Reading a minibinder interface on a bacterial PIN domain

An arginine stands near one end of a helix on the target, a bacterial PIN domain-containing protein. Its side chain offers a binder both a positively charged tip to pair with and a long stem to lean against. Farther along the same helix come small alanines, more charged residues and a leucine, with the target's N-terminus close by.

The target sequence: MSTVYDAAALIAAESNNRRIWAEHRARLELGIEPITTAPVVAQVSRSPREVQLRRFLRGCRLVALTPDDAHRIGILLAATGTSDVIDAHVALVASDERADIWTSDPEDLRSLARHTDHPAGIQQV

The starting design, a 64-residue minibinder: NMISPEEAVRITERLAREEGISEEDTRHIKMLMEEARPPGLLPPEIFERKARKVVMILKEAFEN

Co-folded model of the target and the binder:
């Protein structure tokens, strides 16, 4: 089992947050490969000079948003009455991977996850 | 020869308590160790060495 990082985790990593980096190093020590998504990276990445973010991502598996995902996202947004494409993608990736989601804003993700085939557990920062 | 899930939890709790880690943070460490859950299972002494390293990595972050 693994964990999906949302944008808050990547922002914390770029800012050299001690806790996110310690947890990341602990996961790697345990042989866990954390997951993040290409759209989450796009939401956060602003400069090639962000060396901490780039180091953090080297330990992650990056999951693309595919054309098939786009249709699944639209259906999930309609079912939940919400509009955040990137959060919906995170919830679907976590469902597919049977992973938990690591986030600073669990309320929105909990609603999305509940409407997926395998609702992810939510780990709040 | 292999550590049981119950023994793994007890070792993790003991190591966290020895380092003065709060119950809430200990719960977080237990979740992380469970996430890793090795498929082949480890001998207890190998598990304890790995768990101690993880506890020490996280202890400093929890205190700051």
């Amino acid at each position: 089992m693994s964990t999906v990082y949302d944008a808050a985790a990547l922002i914390a990593a770029e800012s050299n947050n001690r806790r996110i980096w310690a947890e990341h190093r602990a996961r790697l020590e345990l042989g866990i490969e954390p997951i993040t998504t290409a759209p989450v990276v796009a939401q956060v990445s602003r400069s090639p000079r962000e060396v901490q973010l780039r180091r953090f991502l080297r330990g992650c598996r990056l999951v693309a948003l595919t054309p098939d995902d786009a249709h699944r996202i639209g259906i999930l947004l309609a079912a939940t009455g919400t509009s955040d494409v990137i959060d919906a993608h995170v919830a679907l990736v976590a469902s597919d991977e049977r992973a938990d989601i690591w986030t600073s804003d669990p309320e929105d993700l909990r609603s999305l996850a509940r409407h997926t085939d395998h609702p992810a557990g939510i780990q709040q920062v | 020869n292999m550590i049981s899930p119950e023994e793994a939890v007890r070792i993790t709790e003991r190591l966290a308590r020895e380092e003065g880690i709060s119950e809430e943070d200990t719960r977080h460490i237990k979740m992380l160790m469970e996430e890793a859950r090795p498929p082949g299972l480890l001998p207890p002494e190998i598990f304890e060495r790995k768990a101690r390293k993880v506890v020490m990595i996280l202890k400093e972050a929890f205190e700051n």

The binder meets this site with its second and third helices. On the second, D25 forms a salt bridge with that arginine, target R19, while L32 rests against target R27 and E35 reaches the start of the target chain. On the third, I57 and L58 lie over target A22 and A26, and F62 sits against target R19.

Every structure here is modeled, and every verdict on binding is a prediction from those models rather than a measurement. Each variant adds one mutation to the incumbent, the best design up to that point, and is compared with it. Mutations always refer to the binder.

The first variant carries L58→F on the third helix, and predicted binding is greatly improved. The leucine touches target A22, E23 and A26, while the phenylalanine touches only A22 and E23. New contacts appear on the binder's second helix, however: E24 forms a salt bridge with target R19, H28 settles against the same arginine, and L32 meets target E23. A plausible reading is that the broad ring suits the shallow surface around the small alanine and seats the neighboring helix more favorably. This variant becomes the incumbent.

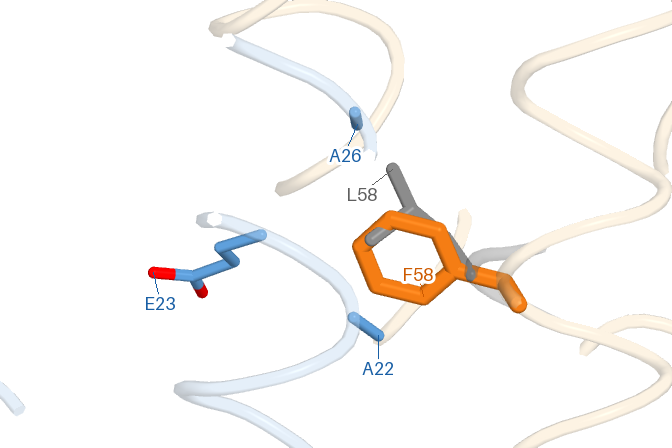
L58→F beside target A22, E23 and A26, with the old side chain in gray, the new one in orange and target residues in blue. These views use one predicted model apiece and draw its polar contacts as dashes; the text follows the consensus of the predictions, so the two can differ.

With L32→I on the second helix, predicted binding is essentially unchanged. Isoleucine keeps the leucine's contacts with target E23 and R27 and adds A26. Binder E24 and E35 also nestle against target R19 and R27, respectively. The two side chains have the same size and similar hydrophobicity, and either seems to fill the space adequately. The extra contacts bring no clear benefit, so the incumbent keeps L32.

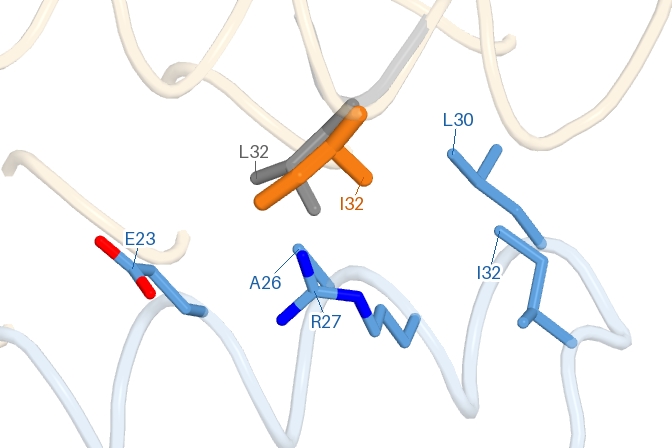
L32→I on the binder, shown with target E23, A26, R27, L30 and I32.

S4→N, in a loop near the binder's N-terminus, leaves computed binding about level. Neither serine nor asparagine makes lasting contact with the target, so this exchange of small polar residues has little to act on. S4 stays.

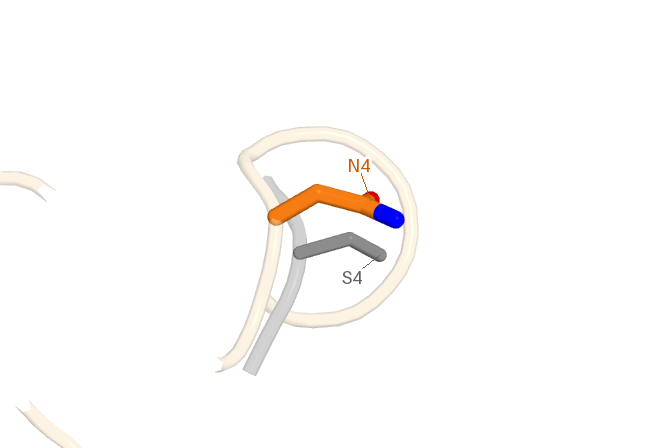
S4→N, with no target residue near enough to be drawn.

The mutation L32→A is predicted to destabilize the complex severely. Where leucine presses against target E23 and R27, alanine only grazes target R27, L30 and I32. Binder H28 picks up packing with target E23, but binder E35 loses its contact with target I32 and ends up near the like charge of target D100. Since isoleucine serves as well as leucine here, the likely requirement is nonpolar bulk, which can cover the carbon stems of even charged target residues. The alanine is not carried forward.

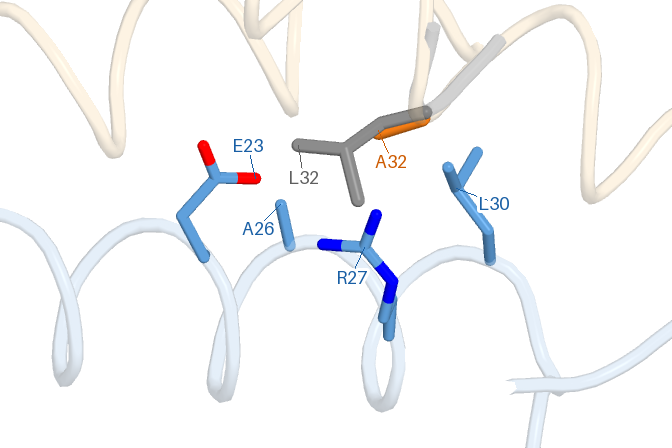
L32→A facing target E23, A26, R27 and L30.

A turn farther along the second helix, E35→I sends computed binding down. The glutamate lies against target M1, S2 and I32, hydrogen-bonds with target T3, including its backbone, and forms a salt bridge with target R27. Isoleucine retains only the contact with M1. Packing is also lost between binder H28 and target R19, and between binder L32 and target E23. A hydrocarbon side chain cannot accept hydrogen bonds or balance an arginine's charge, which probably accounts for the drop. The incumbent keeps E35.

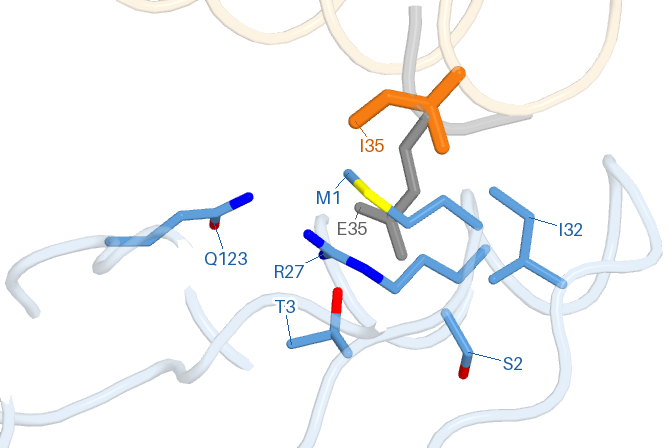
E35→I among target M1, S2, T3, R27, I32 and Q123.

Next comes D25→N, near the start of the second helix, and predicted binding is improved. The aspartate forms a salt bridge with target R19, whereas the similarly shaped but neutral asparagine just brushes it. Meanwhile binder E24, already paired with that arginine, now lies against it as well. Perhaps a second acid is redundant here, and removing its charge lets R19 settle against E24, although the contacts alone do not establish that. N25 joins F58 in the new incumbent.

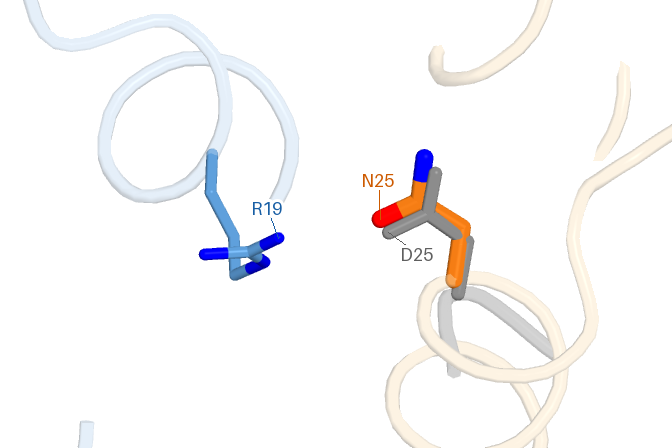
D25→N next to target R19.

At the neighboring position, E24→D leaves predicted binding much as it was. Glutamate both lies along target R19 and forms a salt bridge with it, and the shorter aspartate keeps only the bridge. This suggests that the charge pairing matters more than the added packing, and it cautions against crediting that packing alone for the previous gain. E24 is retained.

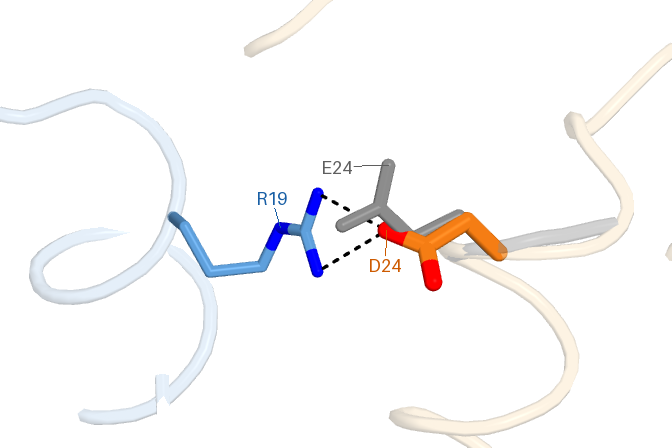
E24→D alongside target R19.

For E63→P, at the end of the third helix, computed binding holds about steady. The glutamate has no persistent target contact, and the proline only skims target R18. Proline often disrupts a helix, but this close to the end of the chain there is presumably little to disrupt. The incumbent stays the same.

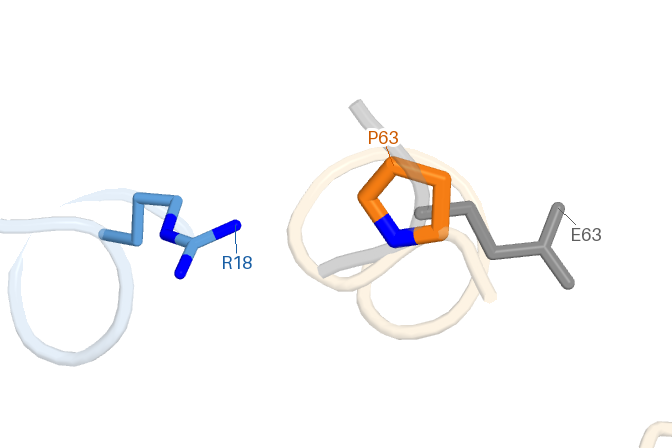
E63→P near target R18.

When N25→M is applied, predicted binding is reduced. Both side chains make only glancing contact with target R19, so the visible differences lie elsewhere. Binder E24 loses its packing and salt bridge with that arginine, and binder H28 loses its hydrogen bond to it. In return, H28 leans on target E23, and binder K50 gains a salt bridge with target E29 and a hydrogen bond to its backbone. The long, nonpolar methionine appears to unsettle the polar network around R19 by more than these gains repay. N25 remains in place.

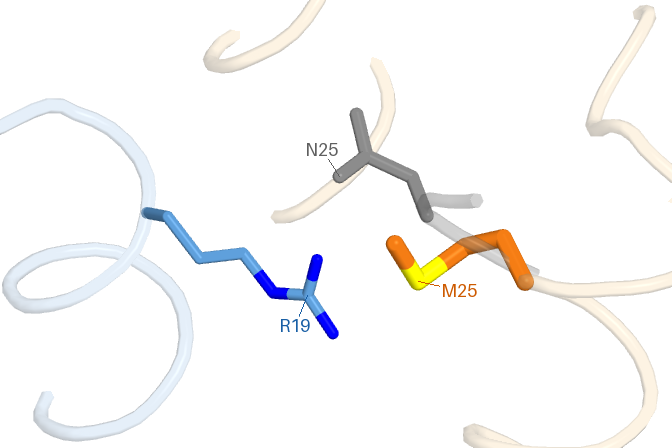
N25→M beside target R19.

P39→A, in the loop between the second and third helices, makes no clear difference to predicted binding. Neither residue holds a contact with the target, and the modeled interface does not seem to depend on proline's stiffness at this spot. The incumbent keeps P39.

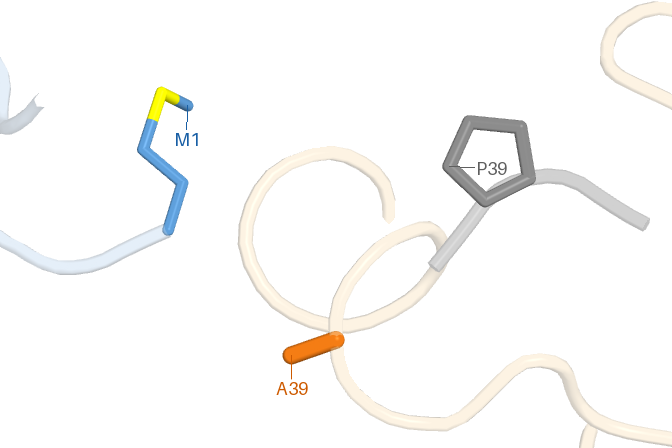
P39→A with target M1, the old binder superimposed on the new pose.

On the third helix, I57→Y is predicted to destabilize the complex. Isoleucine spans target A22, R25, A26 and E29. Tyrosine keeps R25, A26 and E29 and even adds a hydrogen bond to E29, but it no longer touches A22. The compact, branched isoleucine probably fits the low surface over the alanines better, and the new hydrogen bond does not make up the difference. I57 stays.

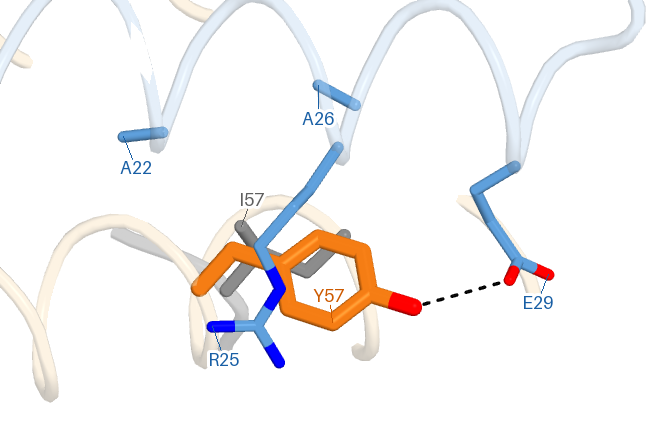
I57→Y against target A22, R25, A26 and E29.

One turn along, A61→G leaves computed binding roughly unchanged. Alanine makes faint contact with target R18 and A22, and glycine with R18 alone. The lost methyl group seems to contribute little to the interface, and the incumbent continues with A61.

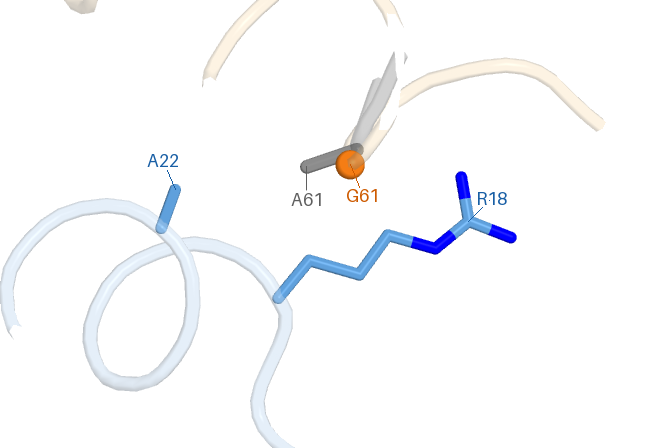
A61→G near target R18 and A22.

With F58→K, computed binding goes down sharply. The phenylalanine rests on target A22 and E23, but the lysine variant cannot be placed reliably on the target, so there are no new contacts to interpret. General chemistry suggests two possible costs: the ring is gone, and a positive charge arrives near a stretch of helix that carries target R18 and R19. The lysine is set aside.

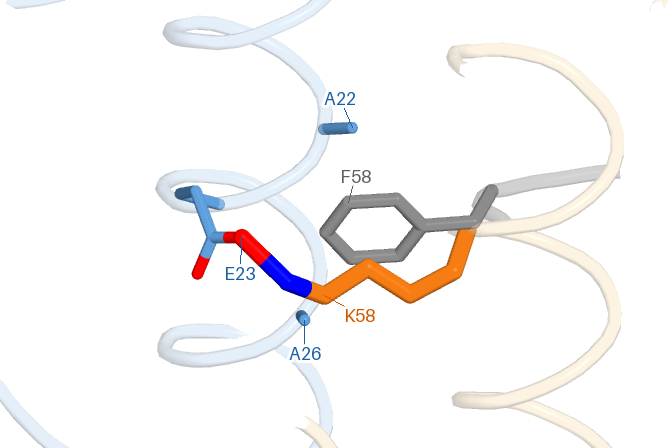
F58→K shown with target A22, E23 and A26.

The opposite charge at the same position, F58→D, also reduces predicted binding, though less severely. Aspartate gives up the ring's contacts with target A22 and E23 and forms a salt bridge with target R19, while binder E24 stops packing against that arginine. The favorable charge may explain why aspartate fares better than lysine, but it does not appear to replace the fit of the ring. The incumbent keeps F58.

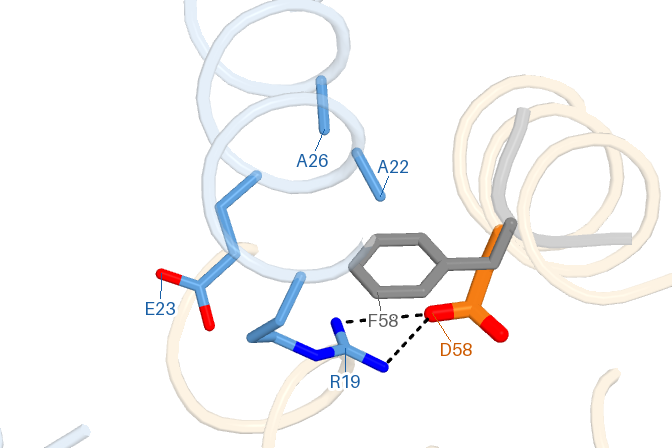
F58→D among target R19, A22, E23 and A26.

In the I57→M variant, computed binding goes down. Like tyrosine, methionine preserves the contacts with target R25, A26 and E29 and loses the one with A22. Since a flexible nonpolar chain and an aromatic ring share this loss, isoleucine's advantage probably lies in its shape, with a branch close to the backbone that can cover A22. I57 is kept.

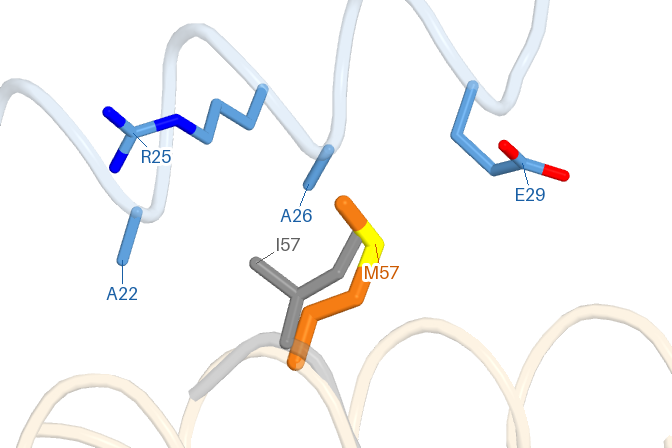
I57→M against target A22, R25, A26 and E29.

F62→W, near the end of the third helix, leaves predicted binding effectively unchanged. Both rings lie against target R18 and R19. Aromatic faces generally pair well with arginine side chains, and the larger tryptophan finds no additional partner. F62 stays.

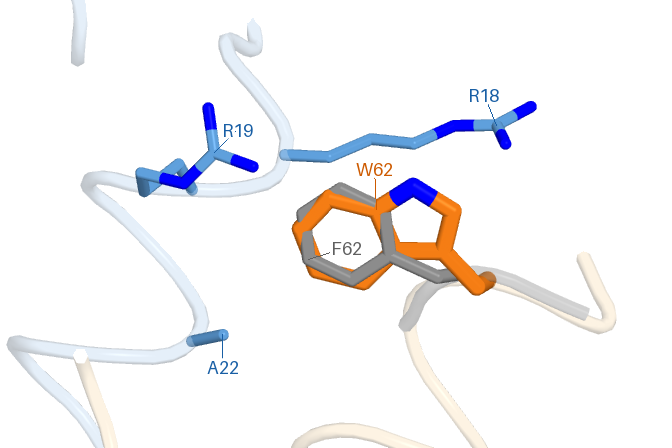
F62→W beside target R18, R19 and A22.

The best design overall carries L58→F and D25→N. Its predicted binding is greatly improved over the start, and its interface is modeled with confidence.

The final sequence: NMISPEEAVRITERLAREEGISEENTRHIKMLMEEARPPGLLPPEIFERKARKVVMIFKEAFEN

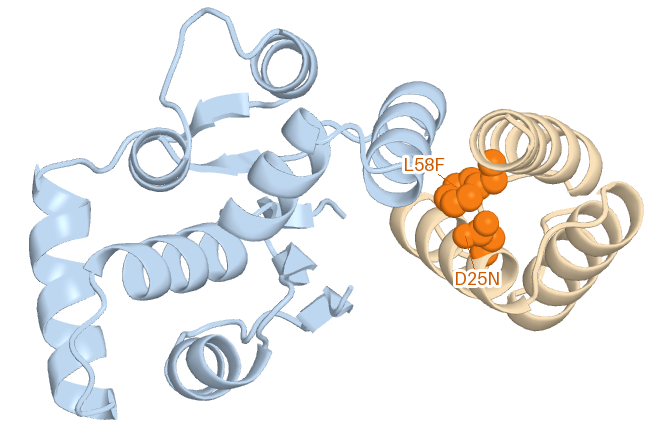
The whole final complex, with the target in pale blue, the binder in pale orange and the side chains changed by L58→F and D25→N as orange spheres.

Against this target, the predictions favor a well-shaped nonpolar center laid along the helix from target A22 to L30. That means phenylalanine at binder position 58, over target A22 and E23, and isoleucine at 57, reaching from target A22 to E29. Binder position 32 calls for leucine or isoleucine against target E23 and R27, while 62 accepts phenylalanine or tryptophan beside target R18 and R19. Binder M33, A36, K50 and V54 also surround target L30, and binder K53 pairs with target E29, though no variant tests these positions.

Around that center, the predictions favor polar side chains with specific partners. Glutamate at binder position 35 engages target T3 and R27. Target R19 is best served by either acid at binder position 24 with a neutral asparagine at 25, alongside a modeled hydrogen bond from binder H28. The changes to avoid in the binder are lysine or aspartate at 58, alanine at 32, a nonpolar replacement such as isoleucine at 35, methionine at 25, and side chains at 57 that leave target A22 uncovered. An added salt bridge or hydrogen bond is worth judging by what it displaces, since in these models it repeatedly fails to pay for the contacts that are lost.